# Antibody mutations at a phosphopantetheine attachment site

The phosphopantetheine attachment site from Pseudonocardiaceae posed a mixed chemical problem: acidic side chains needing water or polar partners lay beside hydrophobic ones suited to burial. The binder was an antibody Fv. All structures and binding effects were computed, not measured, and may be mistaken.

Target: MTADISTPTVESIGAWLTERVAEYVDAPKESIASDVPFGEYGLDSVAAFTVCTDIEDHLGLVLEPTVLWDHPTIDALSAFLVGELNTAR

Starting design: VH: EVQLVESGGGLVQPGGSLRLSCAASGFTLSSYSMHWVRQAPGQGLEWVAYISRNSRVTSYADSVKGRFTISADTSKNTAYLQMNSLRAEDTAVYYCARFGSGPYDGGFDDALAYWGQGTLVTVSS VL: DIQMTQSPSSLSASVGDRVTITCRASQSYPHLLAWYQQKPGKAPKLLIYSATSLQSGVPSRFSGSRSGTDFTLTISSLQPEDFATYYCQQLDLSSARLTFGQGTKVEIK

Backbone model:
Amino acid sequence: MTADISTPTVESIGAWLTERVAEYVDAPKESIASDVPFGEYGLDSVAAFTVCTDIEDHLGLVLEPTVLWDHPTIDALSAFLVGELNTAR
Amino acid sequence: EVQLVESGGGLVQPGGSLRLSCAASGFTLSSYSMHWVRQAPGQGLEWVAYISRNSRVTSYADSVKGRFTISADTSKNTAYLQMNSLRAEDTAVYYCARFGSGPYDGGFDDALAYWGQGTLVTVSS
Amino acid sequence: DIQMTQSPSSLSASVGDRVTITCRASQSYPHLLAWYQQKPGKAPKLLIYSATSLQSGVPSRFSGSRSGTDFTLTISSLQPEDFATYYCQQLDLSSARLTFGQGTKVEIK
């Protein structure tokens, strides 16, 4: 079967989220720490909703629009998203 | 000191165009998103448009979508609102505004802490 | 499609009174609500963000509270400089747009 079966890990989701945050705040991805709240990087509430939509599109999930408020670091959000992928089979 | 100064308002006929400017000082425009909010005479506040700090995300109120364009020029530290196909109901004082930077205990910037003093746009024959 | 209902539309009060203004939001995620004060001829001034957090430089007589989708701005002891119009505002998560309440005018009695 040629379908890409990717098993996202906390690490791969974390790397993807790091790139999204870096893009939205116009900063180098190396300056984004995975344990720092998104709002401290200048991600505003409008952008946080946009990132939620990007995650849904990227992972094929349906999420509460407040997911970044509920899991406000790359580490916390990555762990949550892996859990959601495991239950969404 | 953070300051926002709007300019470019005036009298224009229906169907006409104006470009509003929002000159920022005391901060670097590329570090913050910008909003436009308007207030018709004797009326309440109406949010109009948003542009993200990297200028790649924009959002508009339904009442202006397709007619207004928000943009930013970081070399001039200035945001703009291009208003085309103006209508009488677009008559308002137009404010530019910026979200505040507050304590981040799981929250995000979500409220307009800095406002200009506004520029009046009158759309009338 | 999210609507906010702000009440009352106006009220009369005396210096020293406790004033309460209510904003009912129709969406289920209300942590995104702010309160603003506006005096005639001036830009709005942020008072409360995230429903309950006091903006820097705002007097402690202002407070915000939440019960479900009902939000309240309270002025514990009204001062002469508090006669103004007050607006609530939230991020509408159905459209990613900001929405303001229609305002409450607080007048001297």

Binder residues carry H: (heavy) or L: (light) and are numbered sequentially along each chain; target residues have no prefix. Initially, H:Ser33 and H:Tyr50 hydrogen-bonded to Asp44, while H:Phe108 occupied a largely hydrophobic patch including Phe38, Leu43, Ala48, Leu68 and Trp69. Each mutant was built from and compared with the running best, and only improvements were carried forward.

## H:Phe99 to Tyr, L:Tyr29 to Gln

With tyrosine in place of H:Phe99 and glutamine in place of L:Tyr29, binding was predicted to weaken. In CDR-H3, H:Tyr99 still met Asp44 but lost Val46. In CDR-L1, glutamine gave up a hydrogen bond to Glu64 and packing against Pro65 and Thr66. New contact between L:Leu93 and Trp69 apparently did not compensate.

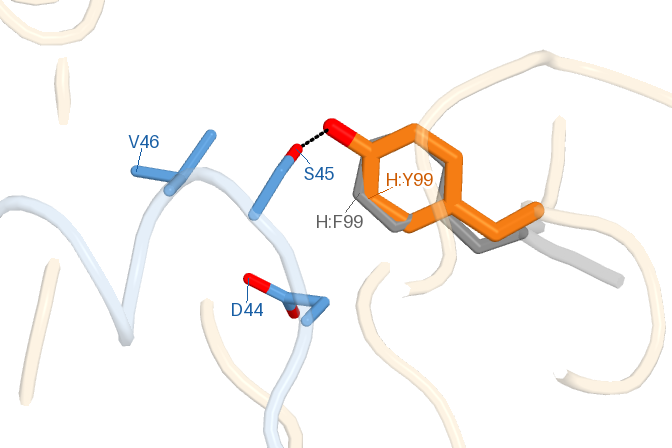
Tyrosine (orange) in place of H:Phe99 (gray), near target residues Asp44, Ser45 and Val46 (blue). Throughout, dashed lines are the polar contacts of just the one model drawn; the text counts only contacts that most of the models share.

## H:Gly106 to Lys, H:Phe108 to His

Lysine in place of H:Gly106 and histidine in place of H:Phe108 were expected to compromise binding severely. The glycine had grazed Trp69 and Pro72. No reliable complex emerged, but a more polar ring plausibly suited the hydrophobic patch poorly, and lysine may have crowded CDR-H3.

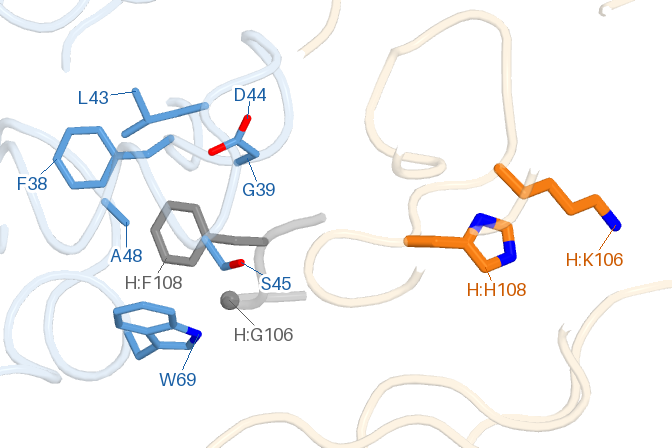
Lysine in place of H:Gly106 and histidine in place of H:Phe108, overlaid on the earlier pose near Phe38 and Trp69.

## H:Asn54 to Trp, L:Leu32 to Tyr

For tryptophan in place of H:Asn54 and tyrosine in place of L:Leu32, the computed consequence was a large loss. The CDR-H2 asparagine had hydrogen-bonded to the Glu23 backbone, and the leucine had rested against Trp69. Either larger ring might have clashed, although the mutant's placement was too uncertain to tell.

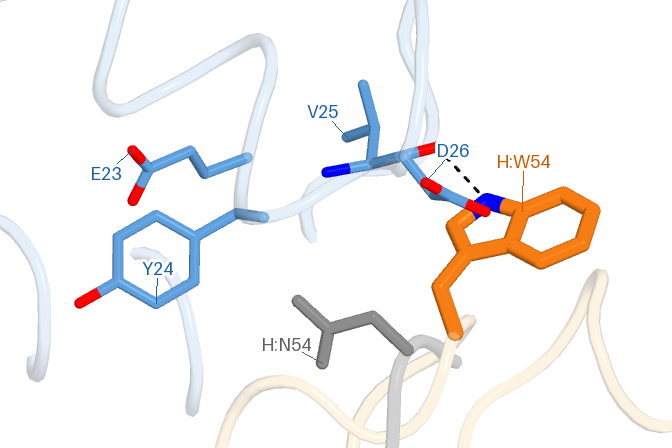
Tryptophan in place of H:Asn54, near Glu23, Tyr24 and Val25.

## H:Phe108 to Val, L:Tyr29 to Leu

Carrying valine in place of H:Phe108 and leucine in place of L:Tyr29, the binder had a far weaker predicted interaction than the running best. Its contacts could not be assigned. Valine was probably too short to span the patch from Phe38 to Trp69, and leucine lacked the hydroxyl for bonding to Glu64.

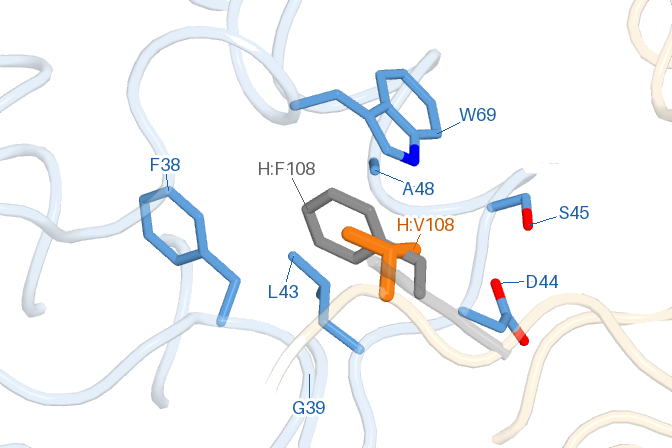
Valine in place of H:Phe108, near Phe38, Leu43 and Trp69.

## H:Tyr104 to Phe, H:Phe108 to Tyr

When phenylalanine was introduced in place of H:Tyr104 and tyrosine in place of H:Phe108, predicted binding improved. H:Phe104 still lay against Gly39 and Glu40. H:Tyr108 preserved the old ring's contacts and added a hydrogen bond to the Leu68 backbone, although H:Tyr50 lost its packing against Asp44. Satisfying a backbone group without sacrificing packing could explain the gain, but neither mutation was tested alone. Both entered the running best.

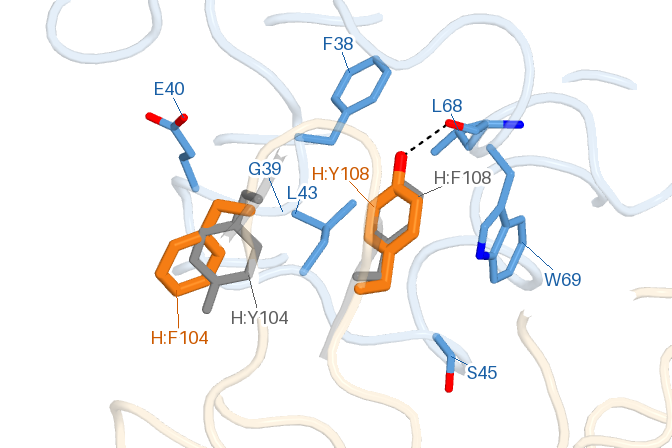
Phenylalanine in place of H:Tyr104 and tyrosine in place of H:Phe108, near Gly39, Glu40 and Leu68.

## H:Asn54 to Tyr, H:Phe104 to Arg

Tyrosine in place of H:Asn54 and arginine in place of H:Phe104 would, by prediction, greatly impair binding. The asparagine had engaged the Glu23 backbone and Tyr24, and the phenylalanine had covered Gly39 and Glu40. Without a dependable structure, crowding in CDR-H2 remained only a possible cause.

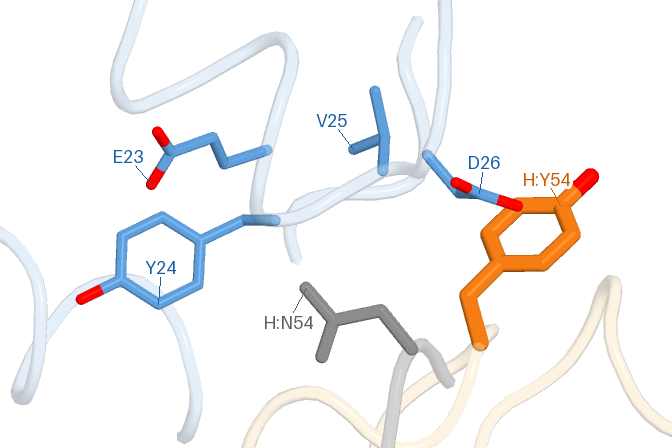
Tyrosine in place of H:Asn54, near Glu23, Tyr24 and Val25.

## H:Phe104 to Asp, H:Tyr108 to Leu

Aspartate in place of H:Phe104 and leucine in place of H:Tyr108 brought a loss in modelled binding. Aspartate let go of Gly39 and Glu40, perhaps repelled by the latter. Leucine held part of the patch but lost Gly39, Ser45 and Leu68, including the hydrogen bond. A new backbone bond between H:Gly106 and Gly39 seemed insufficient to offset this.

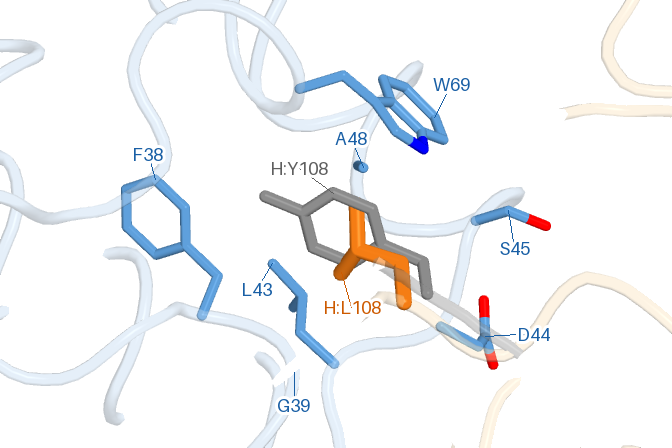
Leucine in place of H:Tyr108, near Phe38, Leu43 and Trp69.

## L:Tyr29 to Pro, L:Leu32 to Arg

Bearing proline in place of L:Tyr29 and arginine in place of L:Leu32, the binder was predicted to interact more weakly than the running best. The old residues had covered Pro65, Thr66 and Trp69, whereas neither replacement made lasting contact. That loss, with H:Asn54 leaving Tyr24, apparently outweighed packing gained by H:Tyr50 at Asp44 and L:Leu93 at Trp69.

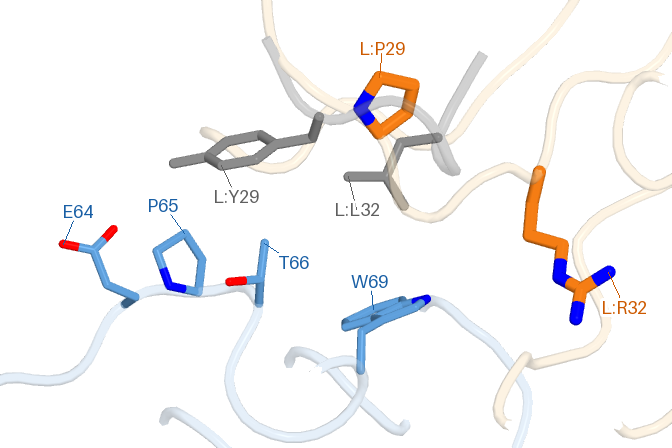
Proline in place of L:Tyr29 and arginine in place of L:Leu32, near Pro65, Thr66 and Trp69.

## H:Pro103 to Tyr, H:Asp110 to His

With tyrosine in place of H:Pro103 and histidine in place of H:Asp110, binding was predicted to improve. The proline had made no persistent contact, but tyrosine took over Gly39 and Glu40 from H:Phe104. H:Tyr50 regained packing against Asp44, while H:Phe99 lost Val46. Histidine, like aspartate, only brushed Ser45, though removing a negative charge near this acidic surface may have helped. Their contributions were not separated, and both were carried forward.

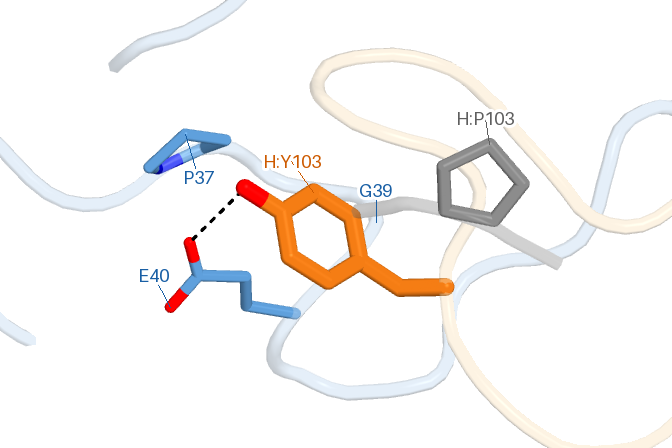
Tyrosine in place of H:Pro103, near Pro37, Gly39 and Glu40.

## H:Asn54 to Tyr, H:Phe99 to Tyr

Tyrosine in place of both H:Asn54 and H:Phe99 was expected to compromise binding heavily. The original residues had contacted Glu23, Tyr24 and Asp44, and the mutant could not be placed reliably. This again suggested that aromatic bulk fitted poorly at H:54, although it was never tried alone.

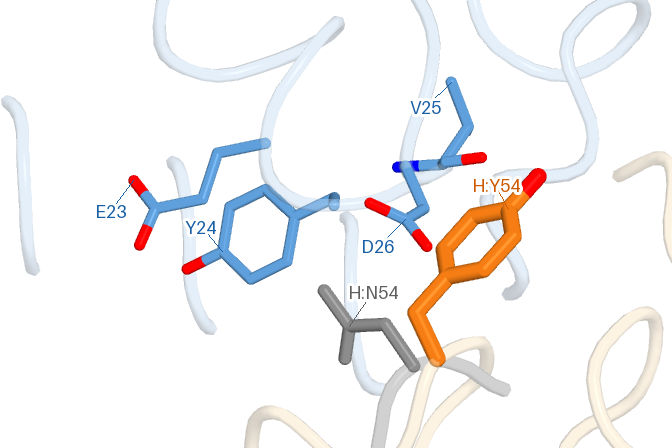
Tyrosine in place of H:Asn54, overlaid on the earlier pose near Glu23 and Tyr24.

## L:Tyr29 to Leu, L:Leu93 to Arg

The computed effect of leucine in place of L:Tyr29 and arginine in place of L:Leu93 was a large loss. By then L:Tyr29 had no stable contact, whereas L:Leu93 in CDR-L3 lay against Phe49 and Pro65. A charge on that nonpolar surface was a plausible cost, but the new geometry was unresolved.

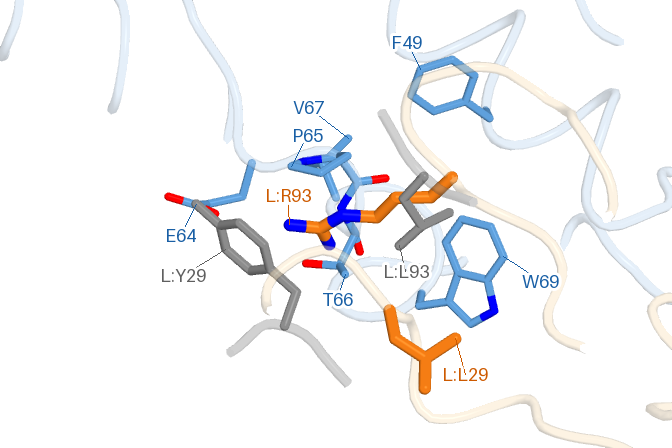
Leucine in place of L:Tyr29 and arginine in place of L:Leu93, overlaid on the earlier pose near Phe49 and Pro65.

## H:Tyr103 to Asn, H:Gly107 to Leu

Carrying asparagine in place of H:Tyr103 and leucine in place of H:Gly107, the binder fell far below the running best in predicted affinity. No trustworthy arrangement was found. The ring covering Gly39 and Glu40 was gone, and leucine may have strained the loop where glycine had skimmed Gly39.

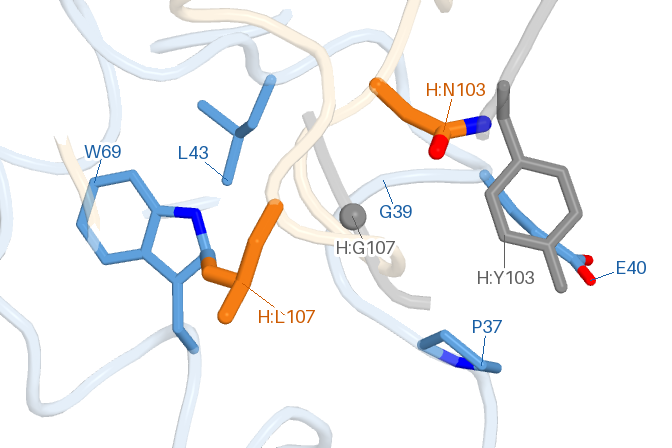
Asparagine in place of H:Tyr103 and leucine in place of H:Gly107, near Gly39 and Glu40.

## H:Phe99 to Gly, H:Tyr103 to Asp

When glycine was put in place of H:Phe99 and aspartate in place of H:Tyr103, predicted binding weakened sharply. Glycine lost Asp44, and aspartate, possibly repelled by Glu40, only grazed Gly39 and Leu43. The binder shifted, bringing H:Phe104 onto Phe38, Gly39 and Asp44 but pulling H:Tyr108 off Phe38. The hydrogen bonds from H:Ser33 to Asp44 and H:Asn54 to Glu23 also broke.

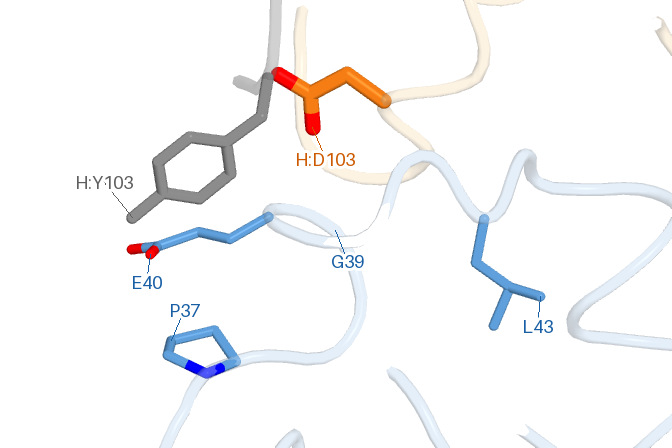
Aspartate in place of H:Tyr103, near Gly39, Glu40 and Leu43.

## H:Tyr50 to Lys, L:Ser94 to Arg

Lysine in place of H:Tyr50 and arginine in place of L:Ser94 would, as modelled, severely impair binding. The CDR-H2 tyrosine had hydrogen-bonded to Asp44 while lying against it and Val46; the serine had no regular partner. The new contacts were uncertain, but positive charge apparently could not replace that dual polar and nonpolar role in this pairing.

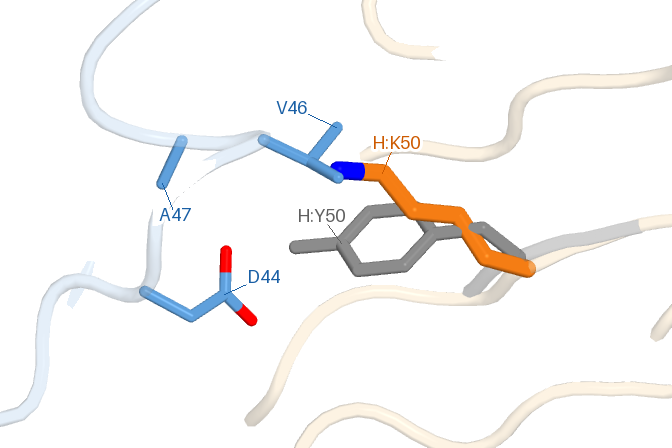
Lysine in place of H:Tyr50, overlaid on the earlier pose near Asp44 and Val46.

## H:Tyr103 to Asn, L:Leu32 to Gly

Asparagine in place of H:Tyr103 and glycine in place of L:Leu32 produced a large predicted loss. Asparagine bonded to the Gly39 backbone and touched Gly42 but left Glu40, while glycine abandoned Trp69. The binder moved, giving H:Arg53 and H:Arg56 new polar contacts, including a salt bridge from the latter to Asp26. H:Tyr108 lost Phe38, Gly39 and Leu43, suggesting that packing mattered more than those additions.

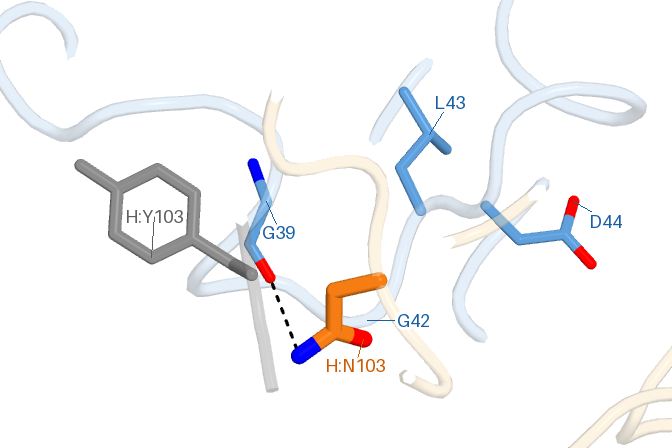
Asparagine in place of H:Tyr103 near Gly39 and Gly42, with the old binder overlaid on the new pose.

## H:Val57 to Ile, L:His31 to Pro

Carrying isoleucine in place of H:Val57 and proline in place of L:His31, the binder formed a stronger predicted interaction than the running best. In CDR-H2, valine had reached only Tyr24, whereas the longer isoleucine also met Ala47 and Thr50. Neither residue at L:31 held the target, but proline may have reshaped CDR-L1, since L:Tyr29 now hydrogen-bonded to Asp70 and L:Pro30 met Trp69. Either mutation could have contributed, and both were kept.

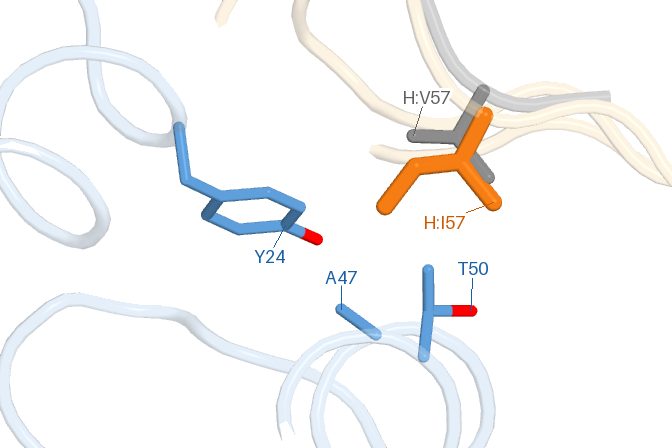
Isoleucine in place of H:Val57, near Tyr24, Ala47 and Thr50.

## H:Phe99 to Trp, H:Tyr108 to Phe

With tryptophan in place of H:Phe99 and phenylalanine in place of H:Tyr108, binding was predicted to weaken greatly. Tryptophan stayed against Asp44 and added a hydrogen bond to it. Phenylalanine retained the packing but lost the Leu68 backbone bond, and L:Leu91 lost Val46, perhaps displaced by the larger tryptophan. These modest changes did not fully explain so large a decline.

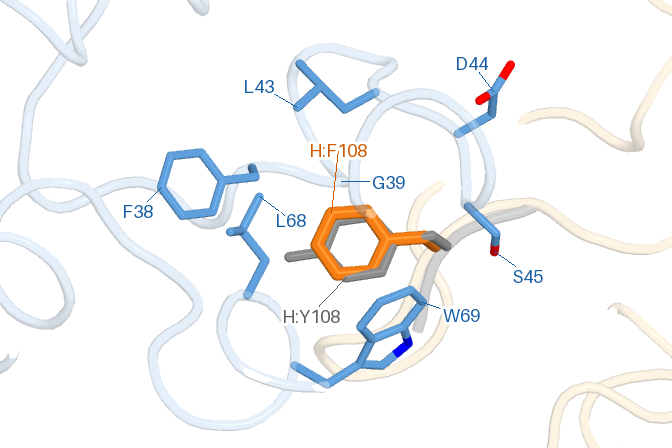
Phenylalanine in place of H:Tyr108, near Phe38, Leu68 and Trp69.

## The final design and the target's preferences

Best design overall: VH: EVQLVESGGGLVQPGGSLRLSCAASGFTLSSYSMHWVRQAPGQGLEWVAYISRNSRITSYADSVKGRFTISADTSKNTAYLQMNSLRAEDTAVYYCARFGSGYFDGGYDHALAYWGQGTLVTVSS VL: DIQMTQSPSSLSASVGDRVTITCRASQSYPPLLAWYQQKPGKAPKLLIYSATSLQSGVPSRFSGSRSGTDFTLTISSLQPEDFATYYCQQLDLSSARLTFGQGTKVEIK

This design carried H:Ile57, H:Tyr103, H:Phe104, H:Tyr108, H:His110 and L:Pro31. It was predicted to bind far better than the starting design, and its interface was modelled with confidence.

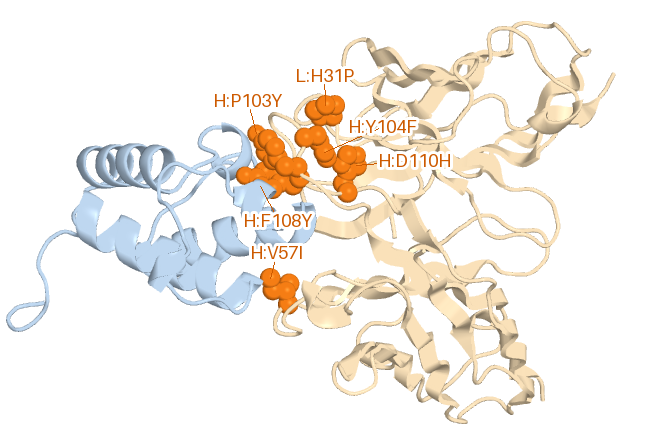
The final complex, with the target pale blue, the binder pale orange and side chains differing from the start as orange spheres.

Because mutations came in pairs, preferences at single positions remained inferences. The predictions favored tyrosine at H:108, covering the hydrophobic patch while bonding to the Leu68 backbone. Around Asp44 they favored neutral hydrogen-bond donors at H:33 and H:50 and phenylalanine at H:99, with the H:Asp109 backbone holding Ser45. At the margins they favored an aromatic ring at H:103, a compact polar residue at H:54 and isoleucine at H:57. Leucines at L:32, L:91 and L:93 supplied nonpolar cover for Val46, Pro65 and Trp69.

The predictions disfavored smaller residues at H:108, aromatic bulk at H:54, and glycine or charged residues in place of packing side chains. Despite the site's acidity, every mutant that introduced lysine or arginine was predicted to bind less well.